An aspartate on one of the target's strands marks this site, flanked by a tyrosine, a glutamine and a proline. The target is 1-(5-phosphoribosyl)-5-[(5-phosphoribosylamino)methylideneamino] imidazole-4-carboxamide isomerase, and the binder is a nanobody. All structures here are computer models, and the binding effects are predicted from them, not measured.

Target sequence: MYILPAIDLRGGKCVNLVQGIASQETIFSDAPIEMALRWQTEGAEYLHLVDLDGAFQGESANLHIVSEIVSALDIPVQLGGGIRSMAQLEAVLTLGVDRAILGTVALKQPSLVKQACAEYGARVAVGIDARDGKVATDGWLEVSQKSAVEFAVEMPEVQTLIYTDIKSDGMLKGPNVDATADIIDAIPADVIGSGGVTSLADVEALKQIGASGAIIGRALYTGDLALSDAIAAAR

Starting nanobody: QVQLVETGGGLVQPGGSLRLSCTASGFTFSRFAMTWYRQAPGKQRELVAVISKGGSKINYTDSVRGRFTISRDNTKNMVYLQMNSLKPEDTAVYYCNVGIFSSWGQGTQVTVSS

Structure prediction before any mutation:
Amino acid sequence: MYILPAIDLRGGKCVNLVQGIASQETIFSDAPIEMALRWQTEGAEYLHLVDLDGAFQGESANLHIVSEIVSALDIPVQLGGGIRSMAQLEAVLTLGVDRAILGTVALKQPSLVKQACAEYGARVAVGIDARDGKVATDGWLEVSQKSAVEFAVEMPEVQTLIYTDIKSDGMLKGPNVDATADIIDAIPADVIGSGGVTSLADVEALKQIGASGAIIGRALYTGDLALSDAIAAAR
Amino acid sequence: QVQLVETGGGLVQPGGSLRLSCTASGFTFSRFAMTWYRQAPGKQRELVAVISKGGSKINYTDSVRGRFTISRDNTKNMVYLQMNSLKPEDTAVYYCNVGIFSSWGQGTQVTVSS
Repeated sequence: MYILPAIDLRGGKCVNLVQGIASQETIFSDAPIEMALRWQTEGAEYLHLVDLDGAFQGESANLHIVSEIVSALDIPVQLGGGIRSMAQLEAVLTLGVDRAILGTVALKQPSLVKQACAEYGARVAVGIDARDGKVATDGWLEVSQKSAVEFAVEMPEVQTLIYTDIKSDGMLKGPNVDATADIIDAIPADVIGSGGVTSLADVEALKQIGASGAIIGRALYTGDLALSDAIAAAR
Repeated sequence: QVQLVETGGGLVQPGGSLRLSCTASGFTFSRFAMTWYRQAPGKQRELVAVISKGGSKINYTDSVRGRFTISRDNTKNMVYLQMNSLKPEDTAVYYCNVGIFSSWGQGTQVTVSS
């Protein structure tokens, strides 16, 4: 199982949002490129980036920083936030991002997912953000009636799916292992677990249910979990 | 470096069979789902089949269900596509793919014609 340290970008800084709430921001670093290099030096095999300005405003605002991170690293980088069209997807991939993540747009425009996967294959992933097993949209402000499991099954072209439990995200209380297992059990695609990963026990729990990766955010910045220890436990 | 090499394509008559193979290297093969895609002339690539990392979960596109069988051997880093009852509309370049660290390979040509 791969560990993907997370960098959430807002206003050119590394931040954490409590349950995705923009008014509850914690700033961890002014130097996102230095943070990315630190995670690579600590043994990261993949980096997870989120453009929060793109996610909230519908436009990508941190592409210069993303380009600098991609250029500085030897490990692959994935990016989510603000990708809502083929043109935006192509712009992100042209920066050298290894995997672009489609979020809310995948629910609203299923044809975009099919077209993106047809052209770019494994370089396209879909992120499902969920509250109580229901898909969330619009920067987590809206919760649809769509089951996260039903939505995952409807996208057989997607080779990598990122599942985020909103209640767990930005919290130091462990991931939703049962909800992540439900997604893993429903589809043959690779599933990356996200939200609330705090301890080695959480890493081992995600590995045991068959997750292909785990995204770790806040716990790495607070020091509740060392990245090298998480990587070792995931092996 | 991730490498995927497709083999086993060829010319076959309608109703015939072919077995495609994909050799994988440069990553831990047993940790990832594997996918077959195909691209017919003048068309976009389309999903054919996907197999989970353990081989226990499989999906097919409707046009091949019951005729094609995806399998894998994690000891040999191989994924296979057994294609039975081949039709002219199955004529395409076939590609294997991996979801986490992949680009498109050269593929293998399958031609179904009388």

Numbering runs sequentially along each chain, not by an antibody scheme. Each trial is compared with the reference, the best design so far, which is initially the starting nanobody.

In the binder's CDR3 loop, Phe101 rests on target Tyr2 and Ser102 on target Ala122. What is the expected outcome of phenylalanine 101 to arginine with serine 102 to glutamine?

Result: Probably greatly diminished binding, so the reference stays. The variant cannot be placed reliably on the target, and neither substitution can be blamed alone.

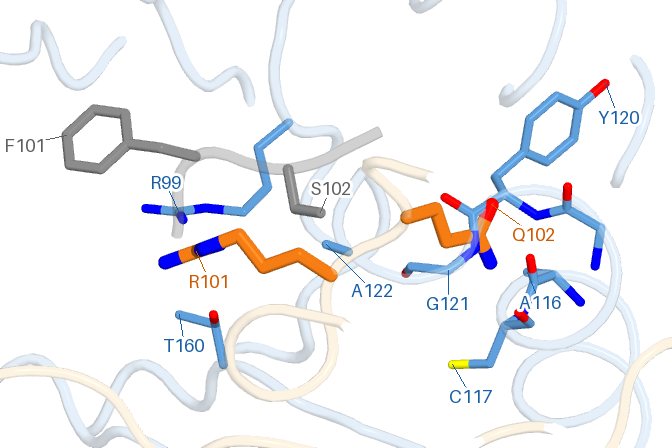
Phenylalanine 101 to arginine and serine 102 to glutamine are laid onto the reference pose, with old side chains gray, new ones orange and target residues, including Arg99 and Ala122, blue. The close-ups each come from a single predicted structure, whose polar contacts are dashed; the text follows the consensus of the predictions, so the two can differ.

Binder Ile100 touches target Tyr2 and Tyr46, and its backbone hydrogen-bonds to target Arg99. Can I combine isoleucine 100 to aspartate with phenylalanine 101 to valine without losing binding?

Result: No, predicted binding drops sharply, and both are discarded. No dependable pose emerges. Putting a charge against two aromatic rings may be costly, though this trial does not isolate it.

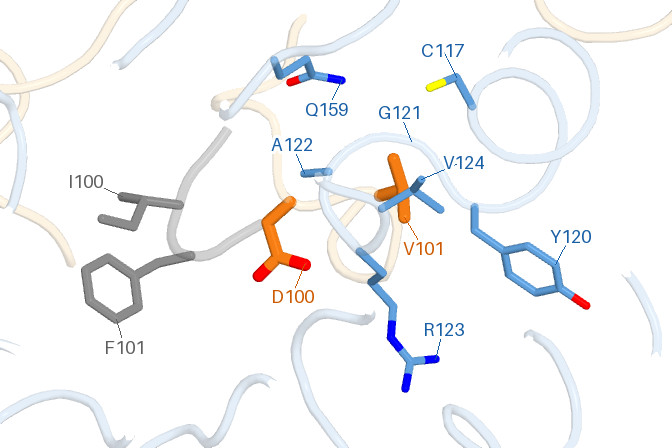
Isoleucine 100 to aspartate and phenylalanine 101 to valine are overlaid near target Ala122, Arg123 and Gln159.

Is binding worse or better when that same tyrosine-facing residue changes alone, isoleucine 100 to glutamine?

Result: Worse, by prediction, so isoleucine stays. Gln100 keeps target Tyr46 but loses Tyr2 and the bond to Arg99, while binder Gln44 leaves target Ala118. A polar amide probably suits these rings less than a branched hydrocarbon does.

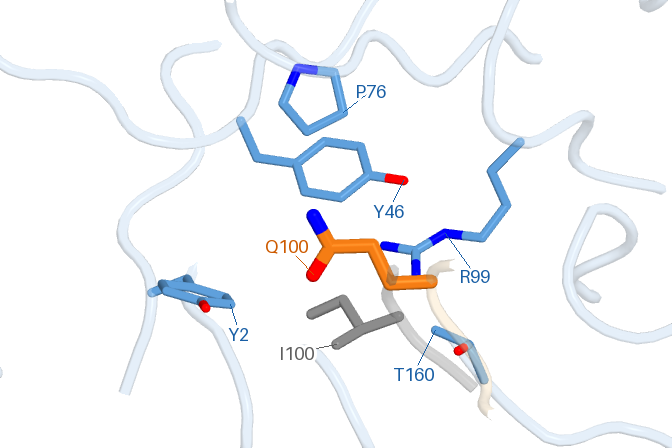
Isoleucine 100 to glutamine appears with target Tyr2, Tyr46 and Arg99.

Asn97 in CDR3 lies against target Gln159 and hydrogen-bonds to it. What should I expect from asparagine 97 to valine?

Result: Diminished binding is predicted, and asparagine stays. The new contacts are uncertain, but valine's nonpolar side chain may be a poor partner for the glutamine's amide.

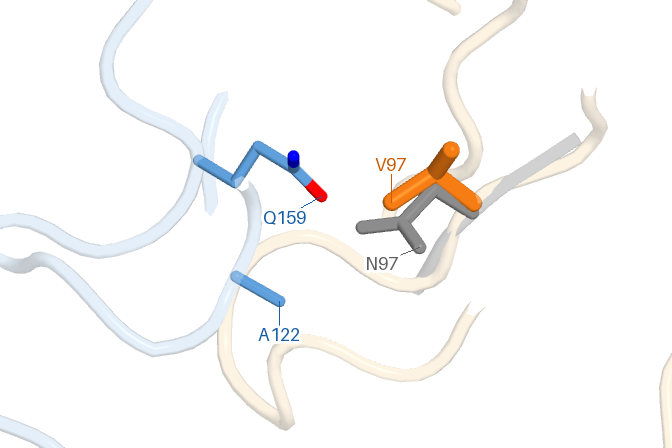
Asparagine 97 to valine is overlaid near target Ala122 and Gln159.

Phe32 in CDR1 touches target Tyr2 and Asp190, while Gly99 in CDR3 makes backbone hydrogen bonds to target Arg99, Gln159 and Thr160. Can I make phenylalanine 32 to histidine and glycine 99 to serine without losing binding?

Result: Yes, binding is expected to improve, and this becomes the reference. Both new residues hydrogen-bond to Asp190, and His32 still lies against Tyr2. Ser99 leans on Gln159 and keeps the backbone bonds except that to Thr160. Giving the carboxylate hydrogen-bond donors plausibly explains the gain, though the credit cannot be divided.

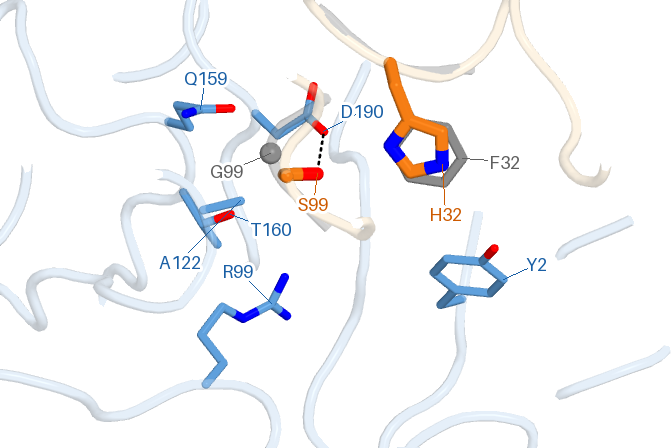
Glycine 99 to serine and phenylalanine 32 to histidine appear with target Tyr2, Gln159 and Asp190.

Val98 in CDR3 only grazes target Ala122 and Gln159. Is binding worse or better with valine 98 to tryptophan?

Result: Far worse in the prediction, so valine stays. The model finds no convincing placement. A large indole may disturb the neighbouring binder residues that bond to Gln159, since light contact need not mean spare room.

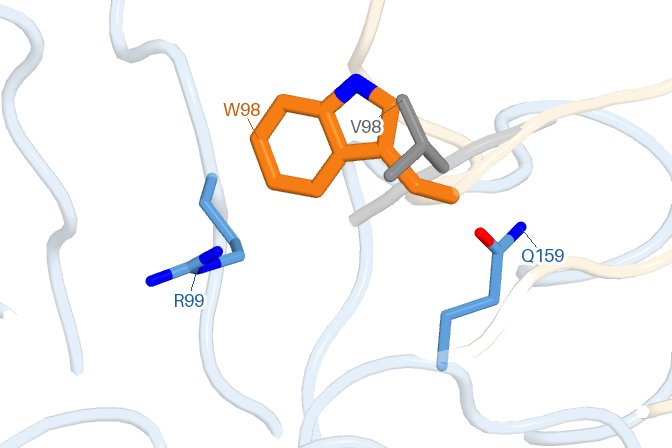
Valine 98 to tryptophan is overlaid near target Arg99 and Gln159.

In CDR2, Val50 sits on target Pro188, and Lys53 touches target Gly210 and hydrogen-bonds to its backbone. What is the expected outcome of valine 50 to phenylalanine with lysine 53 to glutamine?

Result: Much weaker predicted binding, and neither is kept. The pose is unresolved. Phenylalanine may be too large beside the proline, but its effect is not separated from the glutamine's.

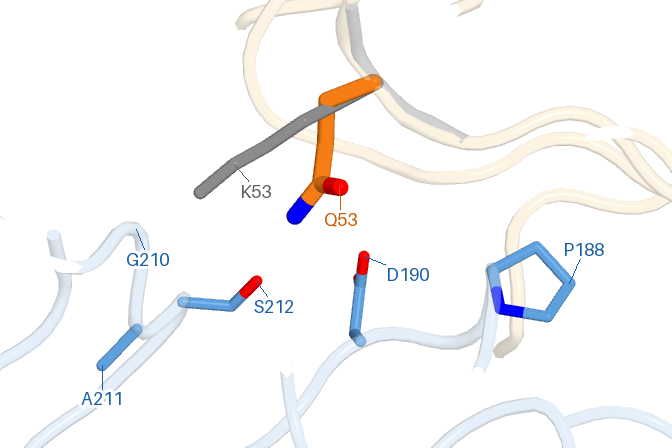
Lysine 53 to glutamine is overlaid near target Gly210, Ala211 and Ser212.

Binder Ser99 bonds to target Arg99, Gln159 and Asp190, and binder Ser102 now touches target Arg123. Can I make serine 99 to proline and serine 102 to threonine without losing binding?

Result: No, computed binding falls steeply, and the reference stands. There is no trustworthy pose to inspect. Proline lacks both a backbone NH and a hydroxyl, making it the likelier cause, although threonine may contribute.

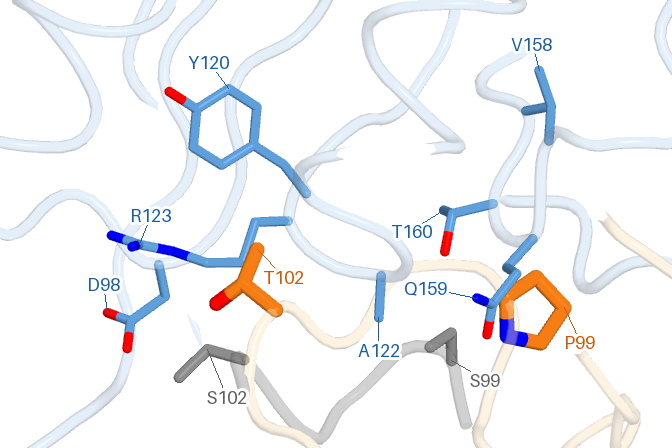
Serine 99 to proline and serine 102 to threonine are overlaid near target Arg123, Gln159 and Thr160.

Asn59 in CDR2 contacts target Pro188, while binder Val98 still brushes target Ala122 and Gln159. Is binding worse or better with asparagine 59 to methionine and valine 98 to tyrosine?

Result: Much worse, as modelled, and both are dropped. The contacts cannot be read reliably. The loss echoes tryptophan at 98, suggesting that aromatic bulk fits poorly there, but methionine's share is unknown.

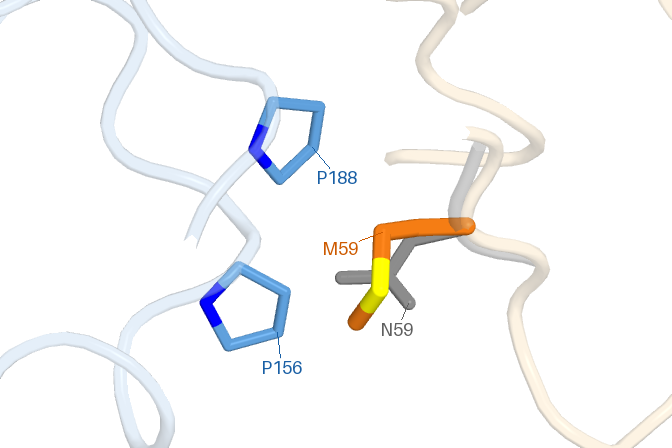
Asparagine 59 to methionine is overlaid near target Pro156 and Pro188.

Ala33 in CDR1 meets target Ala189 and makes a backbone hydrogen bond to Asp190, which also partners binder Ser99. What should I expect from alanine 33 to leucine with serine 99 to methionine?

Result: A large predicted loss of binding, leaving the reference unchanged. No clear pose forms. Either larger side chain could crowd this close approach, and methionine gives up serine's hydroxyl.

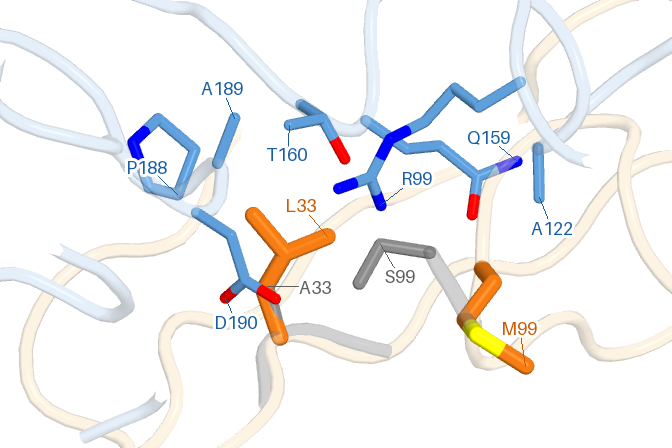
Serine 99 to methionine and alanine 33 to leucine are overlaid near target Gln159, Ala189 and Asp190.

Binder Lys53 bonds to the backbone of target Gly210, and binder Asn97 now bonds to both target Gln159 and the Ala122 backbone. Can I make lysine 53 to tyrosine and asparagine 97 to tryptophan without losing binding?

Result: No, binding is expected to drop heavily, so neither carries forward. The placement is doubtful. As with valine at 97, losing the small amide may hurt, and either ring could add crowding.

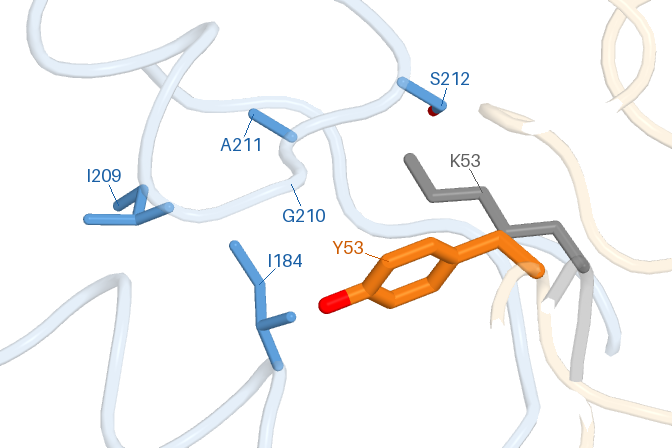
Lysine 53 to tyrosine appears with target Ile209, Gly210 and Ala211.

Binder Val50 rests on target Pro188, and binder Ser99 engages target Gln159 and Asp190. Is binding worse or better with valine 50 to tyrosine and serine 99 to tyrosine?

Result: Predicted to be far worse, and the pair is set aside. The model settles on no reliable arrangement. Tyrosine has a hydroxyl, but probably holds it too far out to replace serine's, and bulk at 50 may also matter.

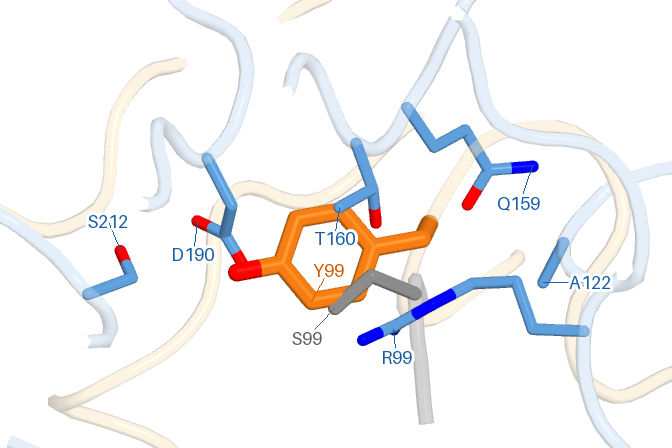
Serine 99 to tyrosine is overlaid near target Gln159, Thr160 and Asp190.

In CDR2, Val50 and Lys53 still meet target Pro188 and Gly210, respectively. What is the expected outcome of valine 50 to tyrosine with lysine 53 to tryptophan?

Result: Greatly diminished binding is predicted, and the reference holds. Again the pose is uncertain. Each variant with a ring at 50 or 53 fares badly, suggesting limited room, though none tests a ring alone.

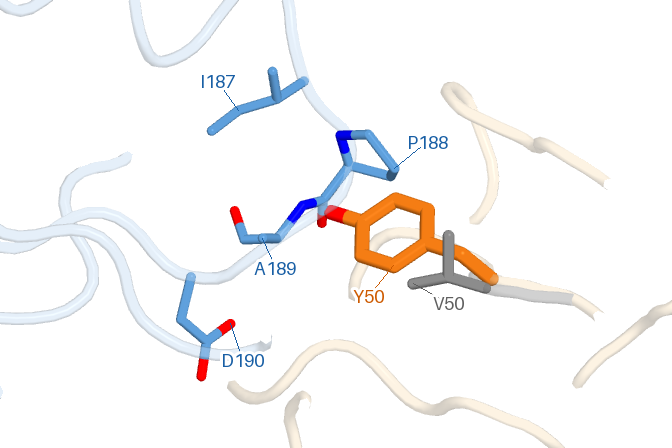
Valine 50 to tyrosine is overlaid near target Ile187, Pro188 and Ala189.

At those same contacts with target Pro188 and Gly210, can I make valine 50 to threonine and lysine 53 to threonine without losing binding?

Result: Yes, predicted binding improves, and this becomes the reference. Thr50, close to valine in shape, stays on Pro188, while Thr53 has no lasting contact. Binder Ser99 gains packing against target Asp190, and binder Ile100 against target Tyr2. However, binder Asn97 loses its bond and packing with target Gln159, and binder Arg45 leaves target Ala118. These mixed changes do not clearly explain the gain or single out either threonine.

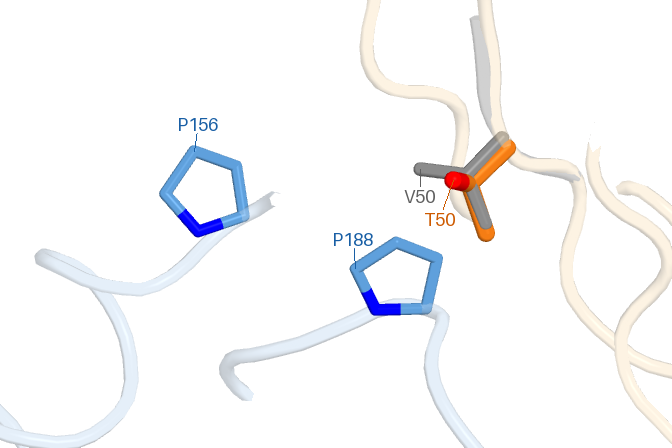
Valine 50 to threonine appears with target Pro156 and Pro188.

Binder Phe101, originally on target Tyr2, only skims target Ala122 in the current reference. Is binding worse or better with phenylalanine 101 to alanine?

Result: Better, by prediction, and the substitution is kept. Ala101 lightly brushes target Ala122 and Arg123. Binder Val98 gains a backbone hydrogen bond to target Gln159, and binder Asn97 and Arg45 return to Gln159 and Ala118, respectively. Binder Ile100 and Ser102 lose their packing on target Tyr2 and Arg123. Removing a largely idle ring may let CDR3 settle against Gln159.

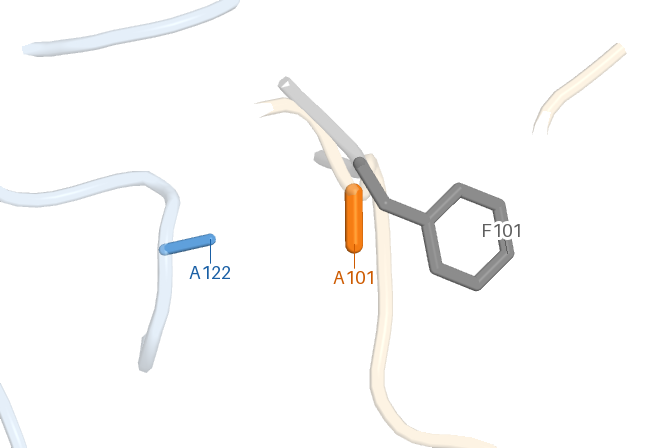
Phenylalanine 101 to alanine appears with target Ala122.

Which design comes out best overall?

It carries phenylalanine 32 to histidine, valine 50 to threonine, lysine 53 to threonine, glycine 99 to serine and phenylalanine 101 to alanine. Its predicted binding is far better than the starting nanobody's, and its interface is modelled with confidence.

Final sequence: QVQLVETGGGLVQPGGSLRLSCTASGFTFSRHAMTWYRQAPGKQRELVATISTGGSKINYTDSVRGRFTISRDNTKNMVYLQMNSLKPEDTAVYYCNVSIASSWGQGTQVTVSS

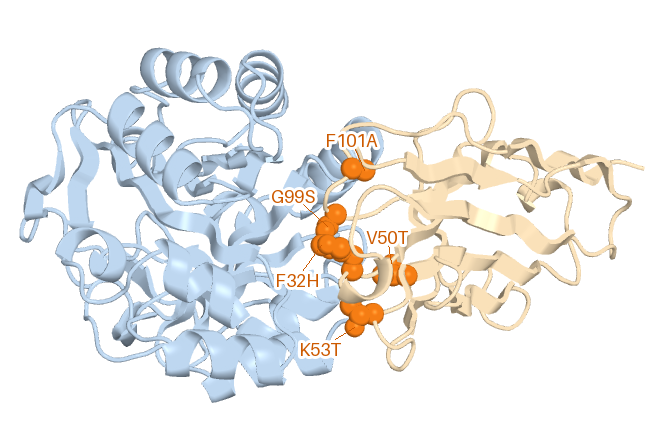
The whole final complex shows the target in pale blue and the binder in pale orange, with side chains that differ from the start as orange spheres.

What does this target want from a binder?

The predictions favor hydrogen-bond donors around target Asp190: binder His32, whose ring also meets target Tyr2, the small Ser99, and the backbone of Ala33. At target Gln159, they favor a compact polar side chain at binder position 97 and backbone bonds from Val98 and Ser99. Target Pro188 is covered by the binder's small Thr50 and Ser52, together with Lys57. The framework contributes too, with Tyr37 and Leu47 at target Glu157, Gln44 and Arg45 at target Ala118, and Trp104 at target Glu119 and Gly121.

Elsewhere on the binder, the predictions prefer isoleucine to glutamine at 100, prefer alanine at 101 once the ring there has little to touch, and accept a short threonine at 53. They disfavor valine at 97 and aromatic bulk at 98. On the weaker evidence of paired substitutions, they also argue against rings at 50, 53 or 97, leucine at 33, charges at 100 or 101, and proline or large side chains at 99.